# A minibinder against a Chitinophaga globin

The starting design is a 92-residue minibinder that rests its first and fourth helices against a globin from Chitinophaga. All structures and binding effects described here come from computation rather than measurement.

Target sequence: MAQKETRVITVVDQKITGLPRGTYALLELYCTDLDCDCRNVYINVINQAFDAPLATISYGWEELAFYKEWMGGDDEMLAEFKGPALTTFATQSQFAQRWLEILTDILNTDVAYVNRLQQHYQLVKTSIKDKQIKK

Starting design: NKELEKVIERIFKIYRHEVRKLGLDEIYSEDELKSAEDEARKLYEGKDAKEALEEIRRKIENIDPEKKFLLFKLLELMEKHISYYYRKLQKQ

Structure prediction before any mutation:
């Protein structure tokens, strides 16, 4: 079920997009700490032709004020965590800024995708809780 | 400097959060994760924010990001958050 919900994007025309032709997967990474209420996802843009992610994008679905309570810091740092934004903690490819533009449009316009991200976040937390109970 | 220590405590929480989210705790041992923190701690201990920033920025310029990835990324976080803290102090 989770594999069926992983988003895939096919790039056909490199001159129009500025991206290598091919199929890209948007891999979702979530925090596995049950005590953490981060409400955030990292999206890794993956293409099998490349050794590393082309971009790692941070996205949070709550308002900025929520993240101010969570992490502190100035508005620039909070906007980076809430995103969509390239995370400074990951290495980014030369294509990362272009992928950020594409992901920003998707995250701003595709309500169903954003809802799935939230649902997947909760599923990860539930899965970790169930494993701890079996101990 | 109690306020700088609070900033550092938050940075290390964010660092560990990033490590978990990117799965880096499956690549690096706890000793390696802690070693980066210990090395970073030496750069700010006994210093004010300005002195700490100068040491951190110099260290960033002198390390190989591929050989000392964890330390490099942790120092980037520290530079950003401590820089904000220092600019905030100067406005008062």
């Amino acid at each position: 079920m989770a594999q069926k919900e992983t988003r895939v994007i096919t790039v056909v025309d490199q001159k129009i997009t500025g991206l290598p032709r091919g199929t890209y997967a948007l891999l979702e990474l979530y925090c596995t700490d049950l005590d953490c209420d981060c409400r955030n996802v990292y999206i890794n843009v993956i293409n099998q032709a490349f050794d590393a992610p082309l971009a790692t994008i941070s996205y949070g679905w709550e308002e900025l004020a929520f993240y101010k309570e969570w992490m502190g810091g100035d508005d620039e740092m909070l906007a980076e965590f809430k995103g969509p934004a390239l995370t400074t903690f990951a290495t980014q490819s030369q294509f990362a800024q272009r992928w950020l533009e594409i992901l920003t449009d998707i995250l701003n316009t595709d309500v169903a995708y954003v809802n799935r991200l939230q649902q997947h976040y909760q599923l990860v937390k539930t899965s970790i809780k169930d494993k701890q109970i079996k101990k | 400097n109690k306020e700088l220590e609070k900033v550092i405590e938050r940075i290390f929480k964010i660092y560990r959060h990033e490590v978990r989210k990117l799965g880096l705790d499956e690549i690096y041992s706890e000793d390696e994760l802690k070693s980066a923190e210990d090395e970073a701690r030496k750069l700010y201990e006994g210093k004010d924010a300005k002195e700490a920033l100068e040491e951190i920025r110099r260290k960033i310029e002198n390390i190989d990001p591929e050989k000392k990835f964890l330390l490099f990324k942790l120092l980037e976080l520290m530079e950003k958050h401590i820089s904000y803290y220092y600019r905030k102090l100067q406005k008062q």

Helix 1 runs from the target's Met71, past Cys31 and Cys38, to Tyr42 and Phe89. Helix 4 reaches the target's Met77, Glu80 and Thr88. Each variant is compared with the parent sequence, meaning the best design so far. Substitutions are always in the binder.

## Helix 4 and the middle of helix 1

Is predicted binding preserved, improved or reduced after Lys73 to Ala with Lys80 to Asp?

Preserved, and the parent sequence stays. Ala73 still touches the target's Phe89 but loses the hydrogen bond to its Thr88 backbone. Asp80 replaces a salt bridge to the target's Glu80 with a nearby like charge. Binder Phe69 gains contact with the target's Phe89 and Ala90, which may compensate.

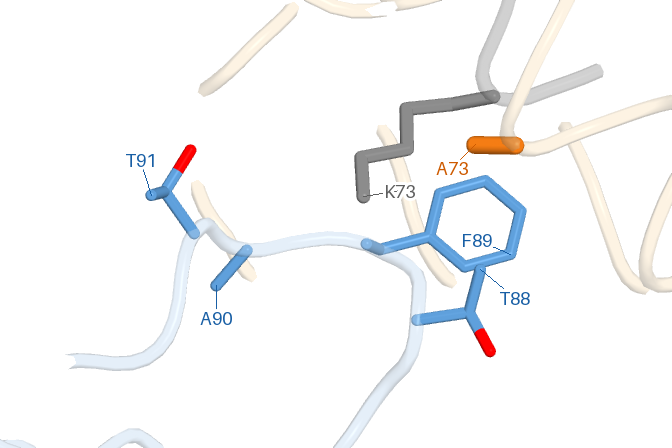
Lys73 to Ala near the target's Thr88 and Phe89, with the old side chain gray, the new one orange and target residues blue. These views use one predicted model apiece and draw its polar contacts as dashes; the text goes by what most predictions agree on, which may be fewer bonds.

Is His17 to Arg a predicted upgrade over the parent sequence?

No, it is a large downgrade and is dropped. His17 nestles among the target's Cys31, Cys38, Trp70 and Phe81, whereas with Arg the binder cannot be placed reliably. A long, charged side chain probably suits this largely nonpolar pocket poorly.

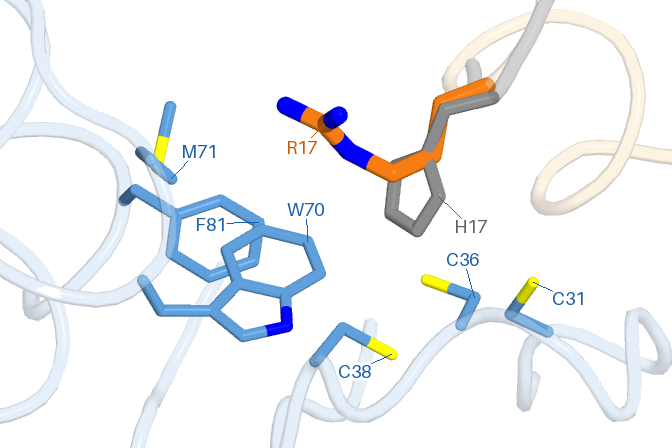
His17 to Arg among the target's Cys31, Cys38, Trp70 and Phe81.

In the model, does Leu77 to Lys with Arg87 to Lys tighten or loosen the complex?

Neither, so the parent sequence remains. Leu77 only grazes the target's Thr88, while Lys77 lies against it and forms a salt bridge with the target's Glu80. Position 87 loses a faint contact with the target's Asp74. Binder Glu18 now sits near that same Glu80, and repulsion may offset the new bridge.

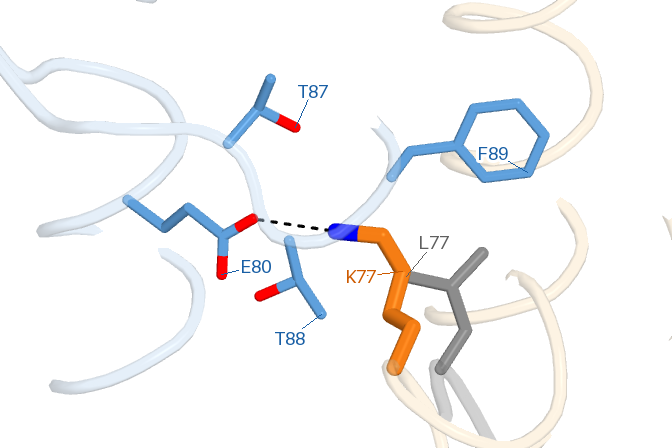
Leu77 to Lys beside the target's Glu80 and Thr88.

What is the computed binding verdict on Tyr84 to Ile?

Indifferent, and Tyr84 stays. Its ring covers the target's Gly73, Asp74 and Met77, whereas Ile meets the target's Glu76, which also gains a salt bridge from binder Arg87. This edge of the interface seems to accept either arrangement.

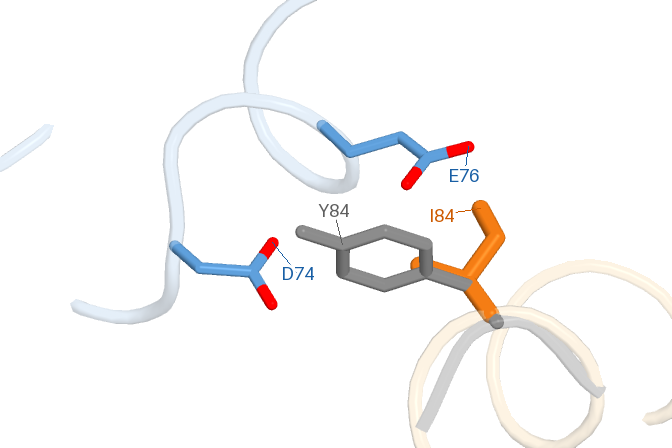
Tyr84 to Ile near the target's Asp74 and Glu76, with the old binder laid onto the new pose.

Is a variant with Ile14 to Asn and Lys73 to Leu worth synthesizing for tighter binding?

No, it is predicted to bind far worse and is set aside. In the parent sequence, Ile14 touches the target's Met71, and Lys73 touches its Phe89 and bonds to its Thr88 backbone. The variant has no dependable modelled position, so contacts cannot show which substitution is responsible.

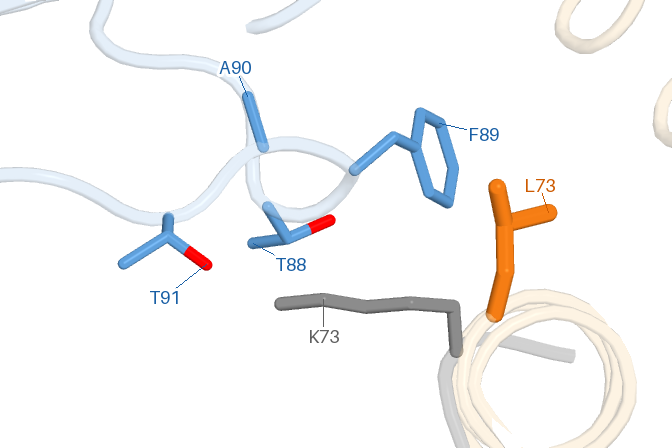
Lys73 to Leu beside the target's Thr88 and Phe89.

Does His17 to Tyr with Lys80 to Tyr count as a gain, a loss or neutral for predicted binding?

Neutral, so neither is kept. Tyr17 retains the histidine's neighbors and adds the target's Cys36, suggesting that another ring can fit here. Tyr80 gives up the lysine's contact with the target's Met77 and salt bridge to its Glu80. The effects may cancel, or both may be small.

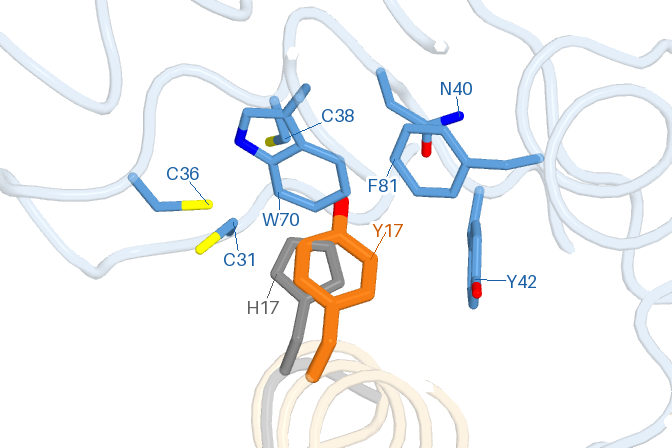
His17 to Tyr among the target's Cys31, Cys36, Cys38, Trp70 and Phe81.

## Around the target's Tyr42 and Met77

Do Glu18 to Ser and His81 to Phe preserve, improve or reduce modelled binding?

They improve it greatly, and both enter the parent sequence. Ser18 keeps the glutamate's hydrogen bond to the target's Tyr42 and its contacts with Tyr42 and Phe89. Binder Phe81 extends the histidine's contact with the target's Met77 to Glu76 and Glu80. Removing a charge between aromatic rings and covering a methionine with a more nonpolar ring could both help, but their shares are unknown.

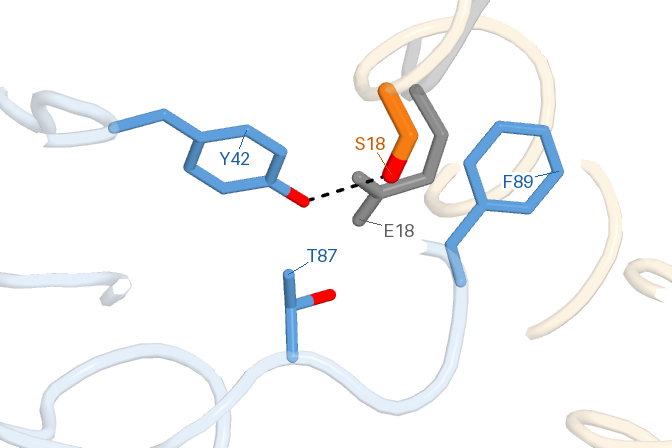
Glu18 to Ser beside the target's Tyr42 and Phe89.

Is Arg10 to Phe with Glu76 to Arg an upgrade in predicted binding?

Yes, and both are carried forward. Arg10 bonds to the target's Met71 backbone and touches its Met77, while Phe10 trades that bond for a nonpolar seat among the target's Met71, Met77 and Leu78. Binder Glu76 scarcely reaches the target's Thr88, but Arg76 rests on it and hydrogen-bonds to its backbone. Either substitution could account for the gain.

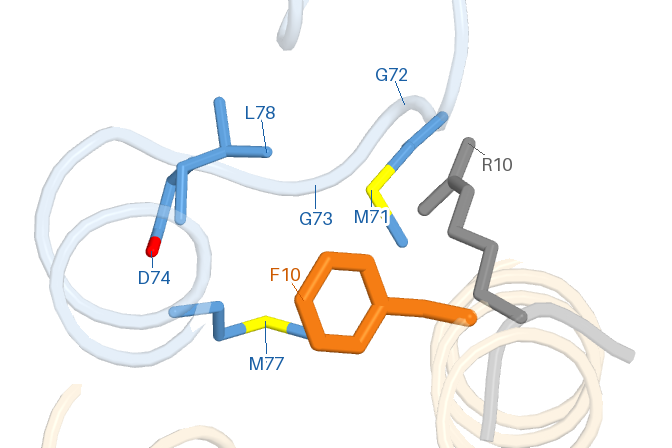
Arg10 to Phe among the target's Met71, Met77 and Leu78.

Does Ile14 to Ser tighten or loosen the modelled complex?

Neither, and Ile14 stays. Isoleucine touches the target's Met71 and Phe81, while serine merely brushes Met71. A large nonpolar side chain seems dispensable here, at least in this parent sequence, where binder Phe10 also covers that methionine.

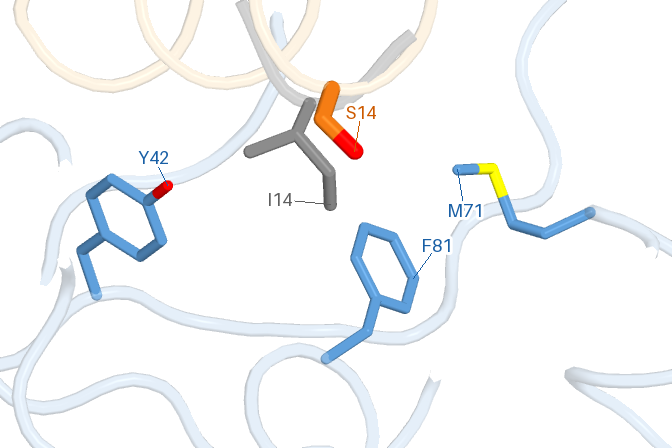
Ile14 to Ser near the target's Met71 and Phe81.

What is the predicted verdict on Phe10 to Lys with Phe81 to Ile?

Strongly unfavorable, so both are discarded. Lys10 leaves the target's Met71, Met77 and Leu78 and bonds to its Gly72 backbone instead. Ile81 keeps the target's Met77 but loses its Glu80. Stripping both rings from this nonpolar patch probably costs more than the new bond repays.

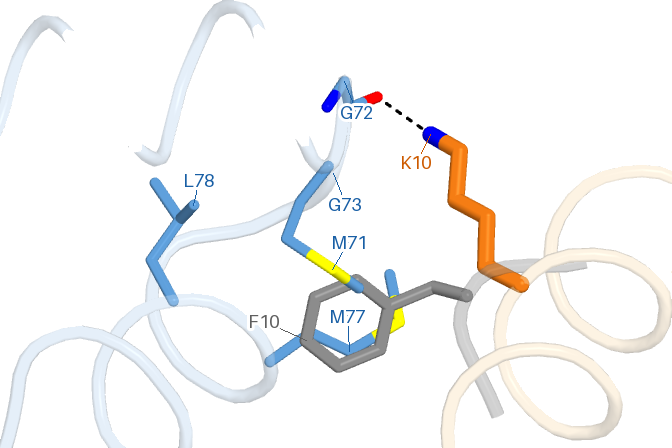
Phe10 to Lys near the target's Met71, Gly72, Met77 and Leu78.

If tighter binding is the goal, is Phe10 to Leu with His17 to Tyr worth making?

No, predicted binding is far weaker, and the parent sequence stands. Leu10 touches the same target residues as Phe10. Tyr17 loses the target's Trp70 but reaches its Cys31, Asn40 and Tyr42, while binder Lys13 loses its hold on the target's Trp70 and Met71. Tyr17 was tolerated in an earlier pairing, which casts suspicion on Leu10, but the parent sequence has since changed and neither is tested alone.

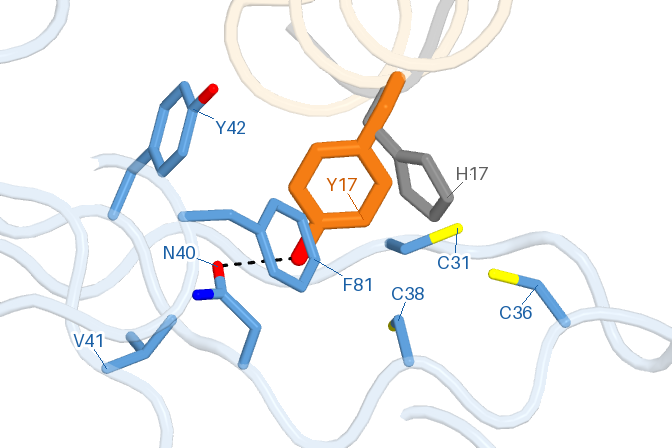
His17 to Tyr near the target's Cys31, Asn40, Tyr42 and Phe81.

Is Ser18 to Trp with Tyr84 to His a computed gain, a loss or neutral?

A large loss, and neither is retained. Trp18 keeps the serine's contacts and adds the target's Thr87. His84 hydrogen-bonds to the target's Asp74 and Glu76, where Tyr84 simply touches Glu76. These additions do not explain the loss, though the bulky tryptophan may force a poorer fit.

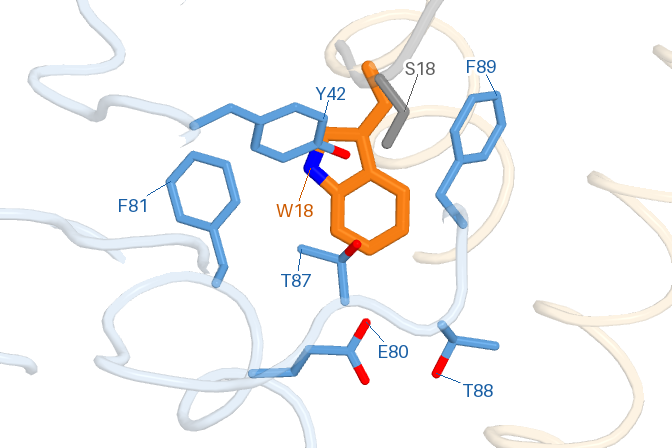
Ser18 to Trp beside the target's Tyr42, Thr87 and Phe89.

## The target's strands and flanking loops

Is modelled binding preserved, improved or reduced by Lys21 to Ile?

Improved, and Ile21 joins the parent sequence. Lys21 lies along the target's Tyr30, Cys31 and Tyr42 and hydrogen-bonds to its Asn40. Ile21 meets the target's Leu29, Tyr30, Val41 and Tyr42, while binder His17 takes over the bond to Asn40. A branched nonpolar side chain appears to suit this hydrophobic surface better than a charged one.

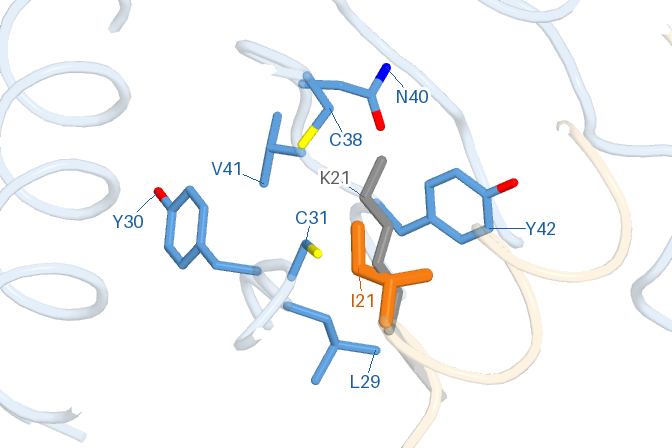
Lys21 to Ile against the target's Leu29, Tyr30, Val41 and Tyr42.

Does Val7 to Phe with Ile21 to Met upgrade predicted binding?

No, it is a downgrade and is not kept. Phe7 touches the target's Met77 just as Val7 does. Met21 exchanges the target's Leu29 for Cys31, and binder Lys13 loses its bond to the target's Trp70 backbone. Flexible methionine may fit less snugly than isoleucine, although Phe7 could equally be responsible.

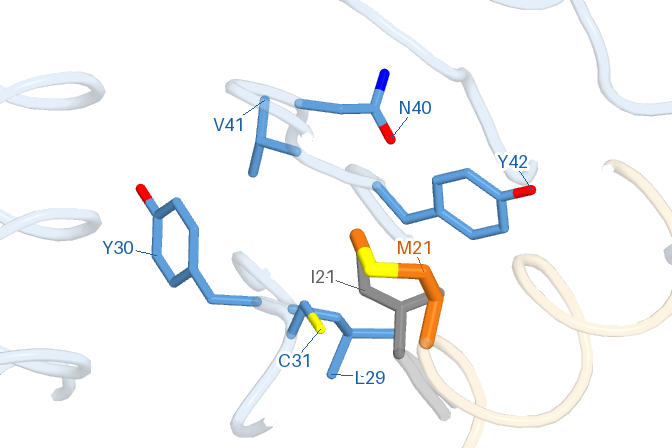
Ile21 to Met near the target's Leu29, Cys31 and Tyr42.

Is the modelled complex tighter or looser with Leu24 to Val and Arg76 to Met?

Neither, so the parent sequence is unchanged. Val24 keeps the leucine's contact with the target's Phe89. Met76 only skims the target's Thr88, and the hydrogen bonds to it from binder Arg76 and Lys80 disappear. Those bonds seem to contribute little.

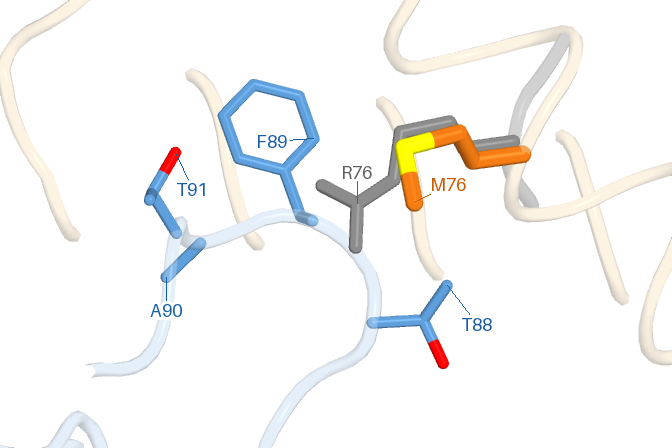
Arg76 to Met beside the target's Thr88 and Phe89.

What verdict does the computation give on Tyr15 to Asp with Leu22 to Tyr?

Strongly unfavorable, and both are left behind. Tyr15 leans on the target's Phe89, whereas Asp15 makes no lasting contact. Tyr22 keeps the leucine's partners and adds the target's Leu29, but binder Ser18 loses its bond to the target's Tyr42. Lost cover over Phe89, crowding near Tyr42, or both may be the cause.

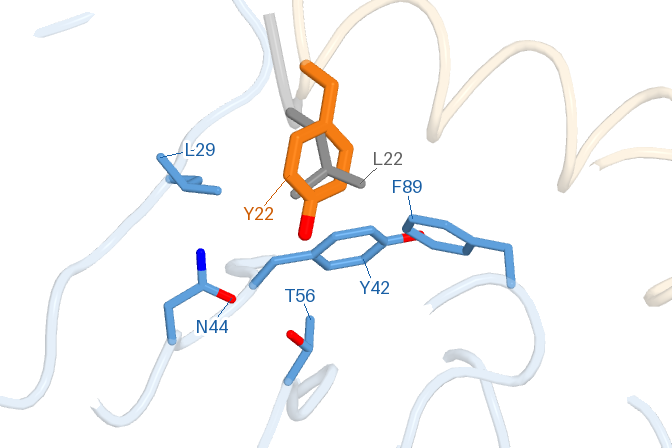
Leu22 to Tyr near the target's Leu29, Tyr42 and Phe89.

Is Lys13 to Arg with Val19 to Phe worth synthesizing for a tighter complex?

Probably not, since predicted binding is about the same, and the parent sequence stays. Arg13 reproduces the lysine's bond to the target's Trp70 backbone and contact with its Met71. Phe19, despite its size, makes less contact with the target's Phe89 than Val19 does.

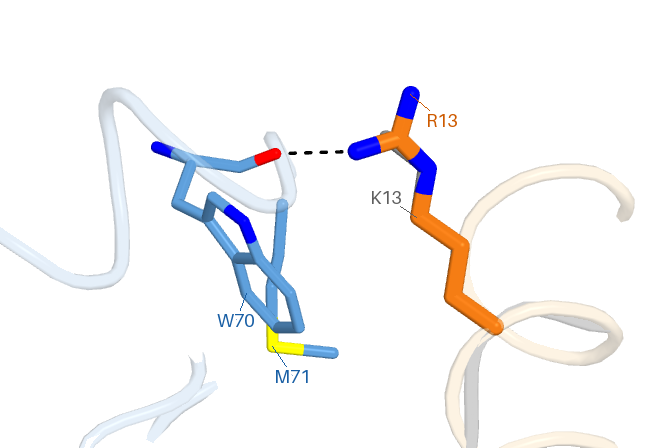
Lys13 to Arg beside the target's Trp70 and Met71.

## What this target wants from a binder

The best design carries Arg10 to Phe, Glu18 to Ser, Lys21 to Ile, Glu76 to Arg and His81 to Phe. It is predicted to bind far better than the starting design, with a confidently modelled interface.

Final design: NKELEKVIEFIFKIYRHSVRILGLDEIYSEDELKSAEDEARKLYEGKDAKEALEEIRRKIENIDPEKKFLLFKLLRLMEKFISYYYRKLQKQ

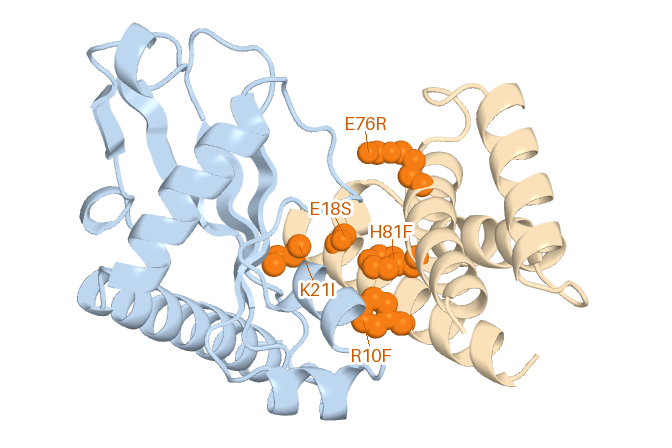
The final complex, with the target pale blue, the binder pale orange and side chains that differ from the start as orange spheres.

The predictions favor well-fitted nonpolar contact. Phenylalanines at binder positions 10 and 81 cover the patch around the target's Met77, and Ile21 suits its Leu29, Val41 and Tyr42. Small, polar Ser18 sits by the target's Tyr42 and Phe89, with binder Tyr15 and Leu22 also covering Phe89. His17 fills the pocket by the target's Cys38 and Phe81 while bonding to its Asn40. Of these preferences, only Ile over Lys at 21 and His over Arg at 17 rest on single substitutions.

Binder positions 14 and 84 appear more forgiving, as do the polar contacts with the target's Glu80 and Thr88. The predictions argue against Arg17 and, less certainly because they were tested in pairs, against losing the ring at 10, 15 or 81 or adding bulk at 18 or 22.